A tryptophan, the only one in the chain, sits on a β-strand beside a helix rich in charged side chains. Strand and helix form the site studied here on a ubiquitin-like domain-containing protein from Papaver. The binder is a nanobody, numbered sequentially rather than by an antibody scheme. Nothing is measured in the laboratory: every structure and outcome comes from a computational model.

Target sequence: MSGNPGEATEHAGFISLKIKSNDGIEVFFWTKRNIKLLKLMIAYCDRKELDINTIVFLMDGTAIKAEQTPDELQLEDGDEIDAFEQQI

Starting nanobody: QVKLEESGGGLVQAGGSLRLSCAASGSTSRIGVMGWFRQAPGKEREFVADIYLEADIPYYADSVKGRFTIYRDNYKNTVYLQMNSLKPEDTAVYYCNARELFTRREYWGQGTQVTVSS

Predicted complex (target, then binder):
């Protein structure tokens, strides 16, 4: 994937994950496969200036748990995560 | 207090490369994000790239994706911006920015000039 964010020489071992909100806006993150997804959730909420406690992250309709990693969920480059604001 | 020092700017021909460095010193333990903004003459300051330090998650503006790479040095509190395939449109003063998560308190460097000639 030459010329894209996370070009292989500087971001080797990273995958690109898309986080899509219910308003259709997409944010892409390059992430390592062995980090806790909580860290990605924090980055997303920081970027969007959202309260992480109000957001549910789903993959294929199933809630992602904060302690899981991309490897554990077998996430691949280009995979999508949905982010939904939930009522408190 | 946090102090940011940029280096690595200069004059380069179109198609060339430069690497910017930003070293943070002082009370840096609360800094969660470091990155770069740029401002060209007559334009507003615009986001270029940043990196979430603990998670090592980079993020890029669309205009630089695939040409610029941001990364960090774990031992020096230093963030680098590798700029490849430079265009005249990349000419600007590049400012290092550091931010605390949650509180969002920001710190800025004094800037380093990057000039890309045709």
């Amino acid at each position: 994937m030459s010329g894209n964010p996370g070009e292989a020489t500087e971001h080797a071992g990273f995958i690109s994950l898309k986080i899509k909100s219910n308003d259709g806006i997409e944010v892409f993150f390059w992430t390592k496969r062995n980090i806790k997804l909580l860290k990605l959730m924090i980055a997303y909420c920081d970027r969007k200036e959202l309260d992480i406690n109000t957001i549910v992250f789903l993959m294929d309709g199933t809630a992602i748990k904060a302690e899981q990693t991309p490897d554990e969920l077998q996430l691949e480059d280009g995979d999508e995560i949905d982010a939904f604001e939930q009522q408190i | 207090q946090v102090k940011l020092e940029e280096s690595g700017g200069g004059l380069v021909q179109a198609g060339g490369s430069l690497r910017l460095s930003c070293a943070a010193s002082g009370s840096t333990s609360r800094i969660g994000v470091m990155g770069w903004f740029r401002q060209a003459p007559g334009k507003e300051r615009e986001f270029v790239a940043d990196i979430y330090l603990e998670a090592d998650i980079p993020y890029y503006a669309d205009s630089v994706k695939g040409r610029f790479t941001i990364y960090r040095d774990n031992y020096k509190n230093t963030v680098y911006l590798q700029m490849n395939s430079l265009k005249p449109e990349d000419t600007a003063v590049y400012y290092c920015n550091a931010r605390e998560l949650f509180t969002r308190r920001e710190y800025w460097g004094q800037g380093t000039q990057v000039t890309v000639s045709s």

The nanobody initially engages the target through CDR2, CDR3 and nearby framework residues. Each candidate is compared with the working design, the best sequence up to that point.

## Candidate 1

D50E/A55S alters CDR2, where Asp50 forms a salt bridge with target Arg47 and Ala55 rests against target Lys39. The pair is predicted to strengthen binding and becomes the working design. Glu50 keeps the bridge, although it nears the like charge of target Asp46, and Ser55 stays against Lys39. Binder Leu101 also reaches target Ile42. This added packing may help, but neither swap can be credited alone.

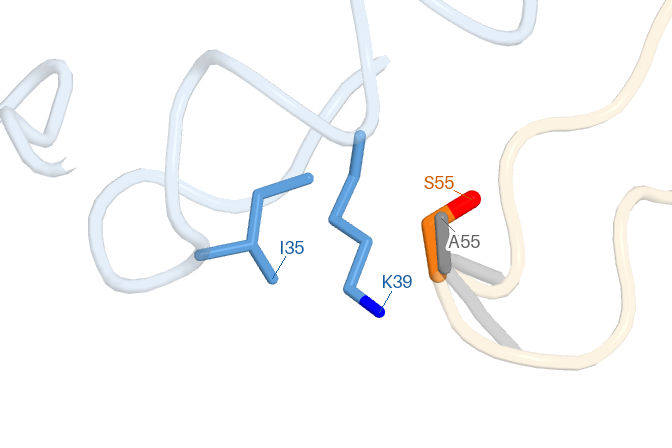
A55S beside target Ile35 and Lys39, with the old side chain gray, the new one orange and target residues blue. These views use one predicted model apiece and draw its polar contacts as dashes; the text goes by what most predictions agree on, which may be fewer bonds.

## Candidate 2

Y52R/D56Q/L101F replaces Tyr52, which packs on target Ala43 and Asp46 and hydrogen-bonds to the latter; Asp56, which pairs with target Lys32; and CDR3's Leu101, which touches target Ile42 and Asp46. By the model, this candidate is far less likely to bind. It has no reliable placement, so its contacts cannot be read. Losing an aromatic ring and a salt bridge together may be too much.

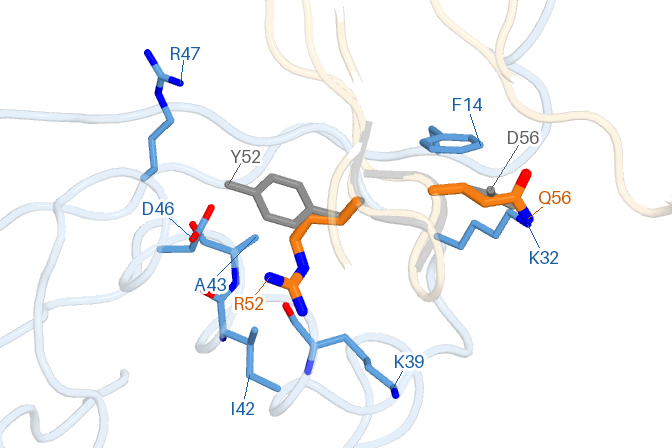
Y52R/D56Q laid onto the earlier design's pose, near target Lys32, Ala43 and Asp46.

## Candidate 3

E50D/E54D/S55G shortens Glu50, which pairs with target Arg47, and Glu54 and Ser55, which lie against target Lys39, Glu54 through a salt bridge. Predicted binding is essentially unchanged, and the working design stands. Both aspartates keep their bridges, while Gly55 only grazes the target. Charge appears to matter more than length for these acids.

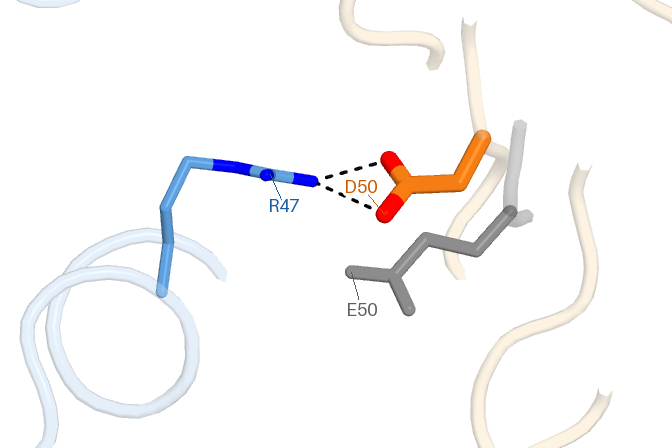
E50D beside target Arg47.

## Candidate 4

E50D/P58M/L101M changes the partner of target Arg47, the CDR2 proline resting on target Trp30, and the leucine touching target Ile42 and Asp46. The model rates this candidate far more likely to bind, and all three swaps are carried forward.

Met58 packs on target His11, Phe14 and Trp30, and its backbone hydrogen-bonds to that of Trp30. Proline lacks the amide hydrogen needed to donate such a bond, and methionine's flexible side chain suits an aromatic patch. Asp50 keeps its bridge, and Met101 touches only Asp46. Position 58 is the likeliest source of the gain, though it is not changed alone.

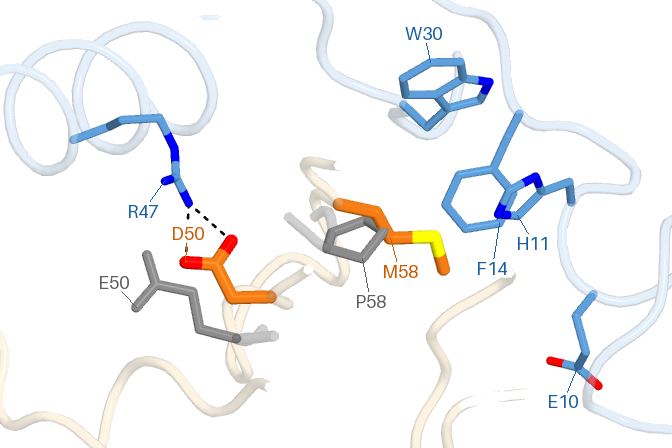
P58M/E50D with target His11, Phe14, Trp30 and Arg47.

## Candidate 5

R30S/I31L/V33I falls in CDR1, where Arg30 and Ile31 make no lasting target contact and Val33 brushes target Asp46. The model sees no appreciable change in binding, and the swaps are not kept. Ser30 and Leu31 remain uninvolved, and Ile33 only skims target Asp46 and Arg47, consistent with a peripheral loop.

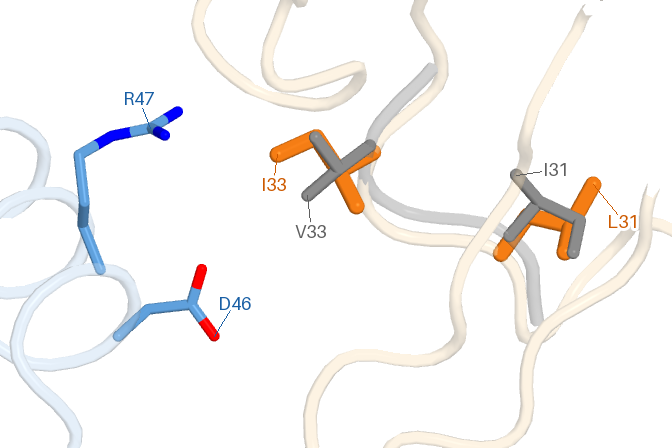
V33I/I31L with target Asp46 and Arg47.

## Candidate 6

R30S/E100P replaces Arg30 in CDR1 and Glu100 in CDR3, neither in steady contact with the target. This candidate is about as likely to bind, by the model, and is set aside. The new residues make no steady contacts either. Binder Met101 and Phe102 gain packing on target Ile42, while binder Arg104 loses its bonds to target Asp46, changes that may offset each other.

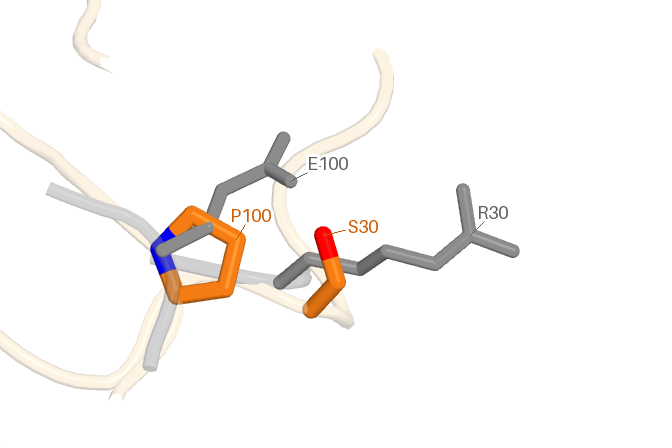
R30S/E100P, with no target residue close enough to be drawn.

## Candidate 7

Y52R/E54I replaces Tyr52, now hydrogen-bonded to both target Asp46 and the backbone of target Ala43, and Glu54, now only grazing target Lys39. The swaps are predicted to weaken binding sharply. Arg52 packs on the same residues and forms a salt bridge with Asp46, but the backbone bond disappears and some CDR3 packing is lost. Ile54 remains marginal. A complementary charge seems a poor substitute for tyrosine's rigid ring and hydroxyl.

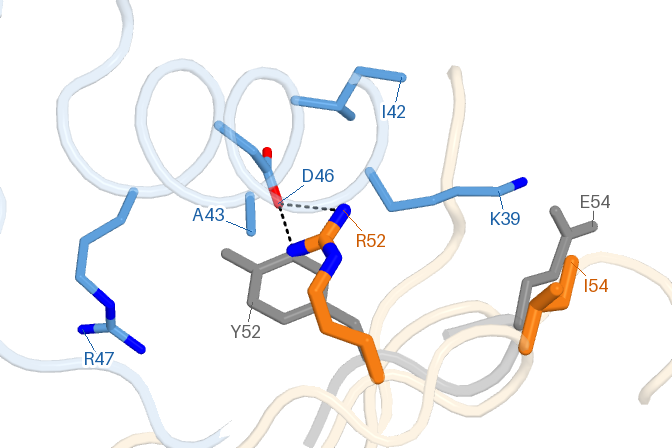
Y52R/E54I near target Lys39, Ala43 and Asp46.

## Candidate 8

G32S/M58P/M101L changes CDR1's uninvolved Gly32, the Met58 on the target's aromatic patch, and the Met101 against target Asp46. Binding is much less likely, by the model. Pro58 retains packing on target Trp30 but loses His11, Phe14 and the backbone bond. Leu101 still touches Asp46 and Ser32 makes no steady contact, which points toward position 58.

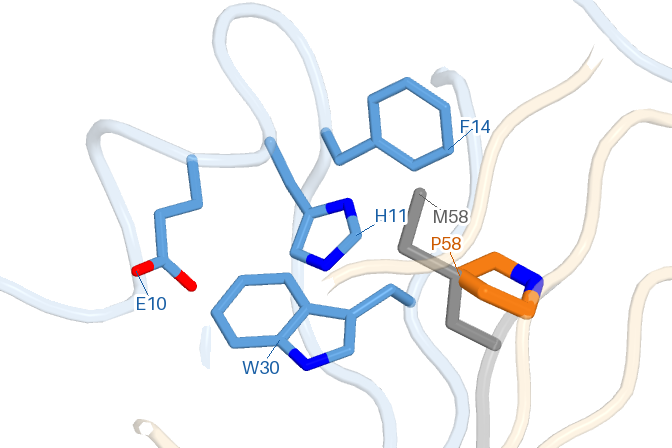
M58P with target His11, Phe14 and Trp30.

## Candidate 9

D50Q/S55D/M101R alters the residues that meet target Arg47, Lys39 and Asp46, respectively. A large weakening of binding is predicted. Gln50 offers Arg47 a hydrogen bond in place of a salt bridge. Asp55 packs on Lys39 without forming a bridge, and Arg101 loses steady contact. The likely cost is giving up an established ion pair and packing for charges that find no partner.

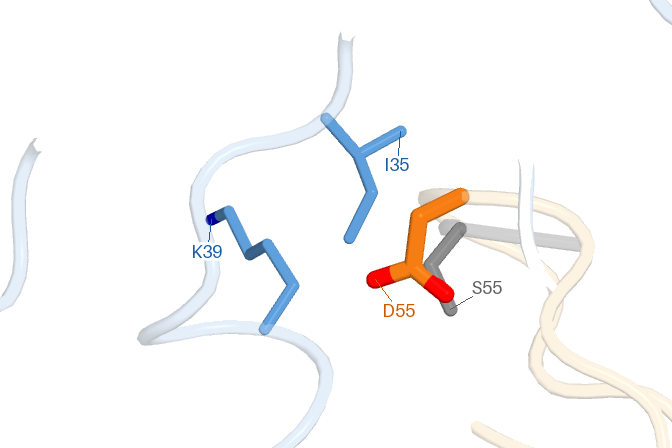
S55D beside target Ile35 and Lys39.

## Candidate 10

S55G/M58P removes the serine against target Lys39 and the methionine on target His11, Phe14 and Trp30. The model finds this candidate far less likely to bind. Gly55 makes only glancing contact, and Pro58 packs on Phe14 and Trp30 without the backbone bond. Because Gly55 is tolerated in candidate 3, proline is the more probable cause.

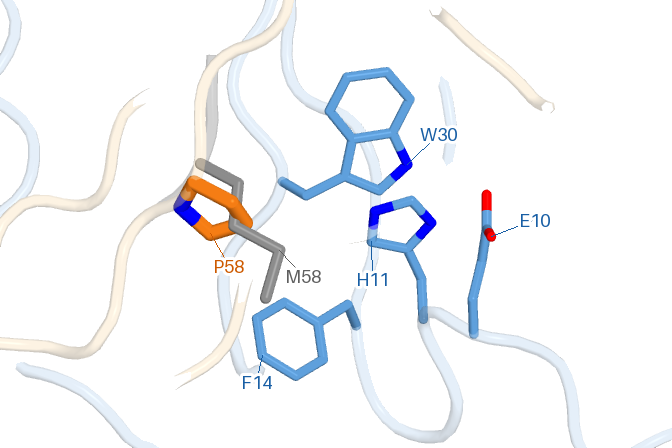
M58P near target His11, Phe14 and Trp30.

## Candidate 11

Y52M/S55K replaces the tyrosine on target Ala43 and Asp46 and the serine beside target Lys39. Together they are predicted to weaken binding greatly, and the model settles on no dependable arrangement. Methionine cannot reproduce the hydroxyl's hydrogen bonds, and Lys55 may repel Lys39, but both explanations are conjecture.

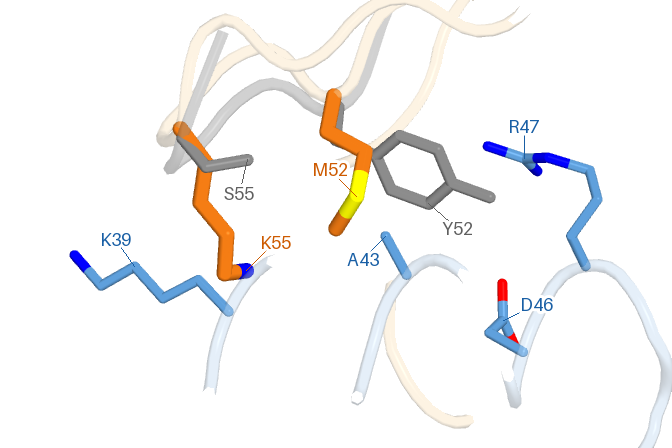
Y52M/S55K with target Lys39, Ala43 and Asp46.

## Candidate 12

V33I/E54L/R99W changes Val33 and Glu54, which graze target Asp46 and Lys39 respectively, and CDR3's Arg99, which forms a salt bridge with Asp46. Predicted binding weakens greatly. Trp99 and Leu54 make no steady contact, and binder Tyr52 and Met101 stop packing on Asp46. Ile33 is tolerated in candidate 5, so the lost bridge is the leading suspect, though Leu54 may contribute.

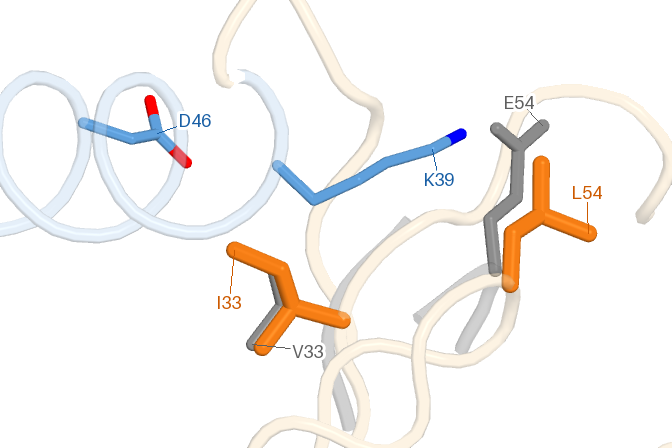
V33I/E54L with target Lys39 and Asp46.

## Candidate 13

Y52R/D56S/M101F replaces Tyr52 and Met101, both against target Asp46, and Asp56, which packs on target Phe14 and pairs with target Lys32. By the model, binding becomes far less likely. Arg52 again bridges to Asp46 without bonding to the target's backbone. Ser56 keeps Phe14 but loses Lys32, and Phe101 has no stable contact. Any of these losses could contribute.

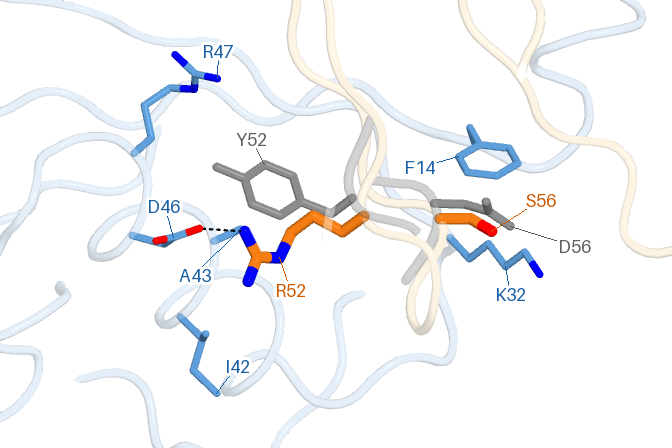
Y52R/D56S near target Phe14, Lys32, Ala43 and Asp46.

## Candidate 14

D50N/R99N neutralizes the binder's salt-bridge partners for target Arg47 and Asp46. The pair is predicted to weaken binding. Asn50 scarcely reaches Arg47, Asn99 makes no steady contact, and binder Tyr52 and Arg104 lose their hydrogen bonds to the helix backbone. The ion pairs may help hold neighboring side chains in place.

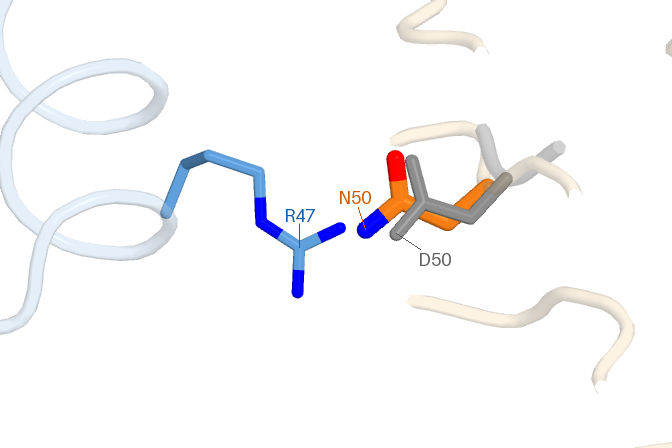
D50N beside target Arg47.

## Candidate 15

E54Y/I57V changes the marginal Glu54 and CDR2's Ile57, which nestles among target Phe29, Ile35, Lys39, Leu40 and Ala43. This candidate is less likely to bind, by the model. Val57 no longer reaches Ile35 or Lys39, and Tyr54 finds no steady partner. The smaller valine probably underfills the largely hydrophobic space between strand and helix.

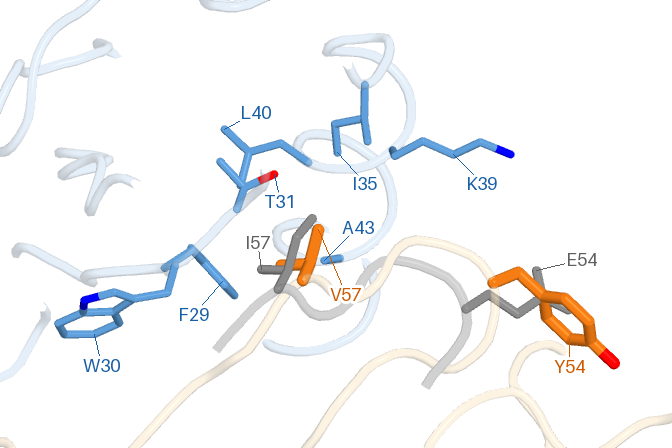
I57V/E54Y with target Phe29, Ile35, Lys39, Leu40 and Ala43.

## Candidate 16

S55T/Y59F alters Ser55, against target Lys39, and CDR2's Tyr59, which lies on target Val27, Phe29 and Arg47. The model predicts weaker binding. Both new residues keep those contacts, Thr55 adding target Ile35 and Phe59 adding target Ala43. Binder Tyr60 gains a backbone bond to target Phe28 but stops packing on His11, and binder Ile57 loses Phe29. These mixed changes do not clearly explain the result.

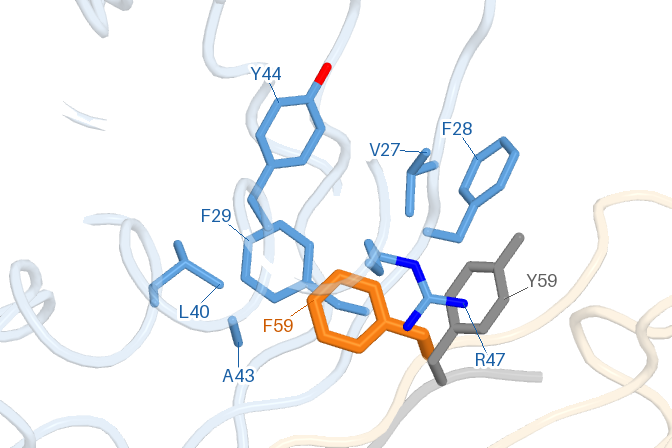
Y59F with target Val27, Phe29, Ala43 and Arg47.

## Candidate 17

S29F/M58P/M101L changes CDR1's Ser29, which has no steady contact, along with Met58 on the aromatic patch and Met101 on target Asp46. The combination is predicted to weaken binding severely. The binder's Phe29 stays uninvolved and Leu101 keeps Asp46. Pro58 touches target His11 and Trp30 but lacks the backbone bond, as in every proline variant, supporting the inference that this bond matters.

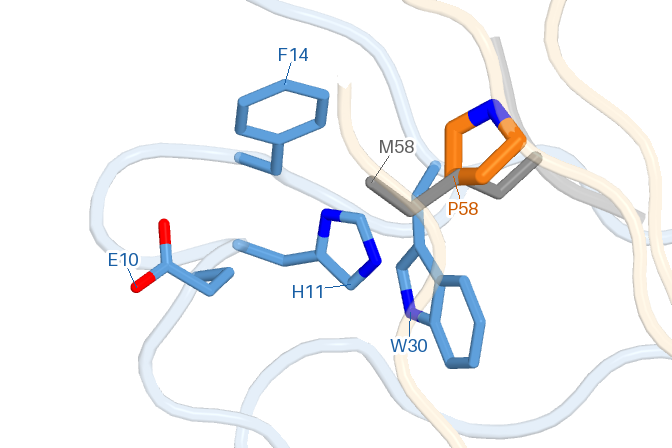
M58P beside target His11, Phe14 and Trp30.

## Candidate 18

Y52Q/Y59R replaces the tyrosines that cover target Ala43 and Asp46, and target Val27, Phe29 and Arg47, respectively. The model makes this candidate far less likely to bind and cannot place it with confidence. Flexible polar side chains probably replace the rings' packing poorly, and Arg59 could repel Arg47.

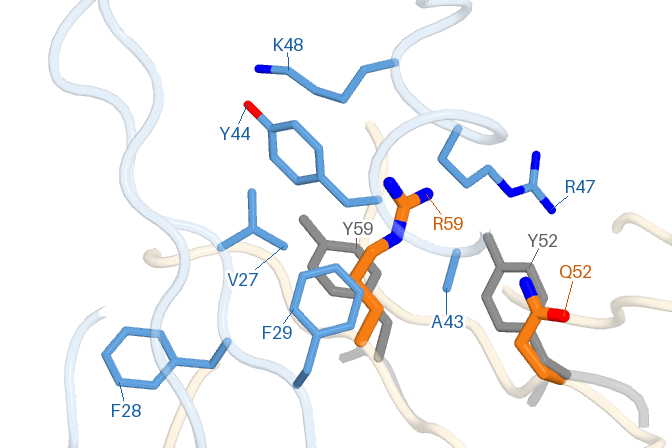
Y59R/Y52Q near target Val27, Phe29, Ala43 and Arg47.

## The resulting design

Candidate 4 is the best overall. It differs from the start by A55S/P58M/L101M and is far more likely to bind, by the model, with a confidently predicted interface.

Final nanobody: QVKLEESGGGLVQAGGSLRLSCAASGSTSRIGVMGWFRQAPGKEREFVADIYLESDIMYYADSVKGRFTIYRDNYKNTVYLQMNSLKPEDTAVYYCNAREMFTRREYWGQGTQVTVSS

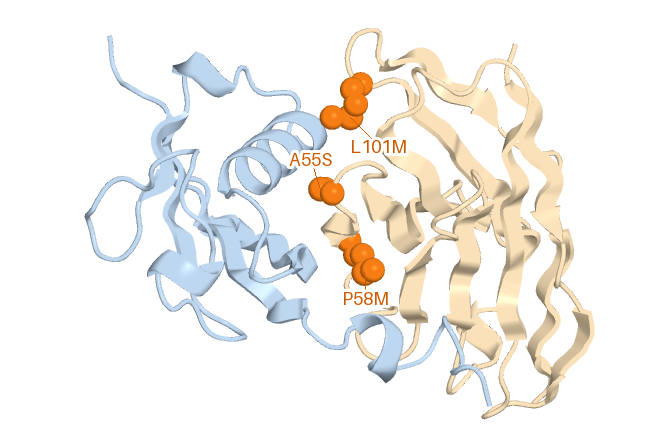
The final complex, with the target pale blue, the binder pale orange and side chains that differ from the start as orange spheres.

## What the target favors

The predictions favor an interface carried by CDR2 and supported by CDR3, although every assignment is inferred from combined swaps. Along the target's strand, they favor Met58, with a backbone able to hydrogen-bond to target Trp30 and a side chain that spreads over His11 and Phe14. Binder Ile57 supplies hydrophobic bulk between strand and helix, flanked by the Tyr59 ring and by framework Tyr60 on target His11 and Trp30.

On the helix, they favor tyrosine at binder position 52, an acid at 50 for target Arg47, and Arg99 for target Asp46, which binder Met101 and Arg104 also contact. Binder Asp56 pairs with target Lys32 nearby, and a small residue such as serine suits position 55.

The predictions argue against proline at 58, replacing either CDR2 tyrosine, shrinking Ile57, and neutralizing the salt bridges at 50, 56 or 99. Added charges at 55 or 101 and bulky hydrophobic residues at 54 appear only in candidates predicted to bind more weakly. Binder positions 30, 31, 33 and 100 tolerate the swaps tried but offer no predicted gain.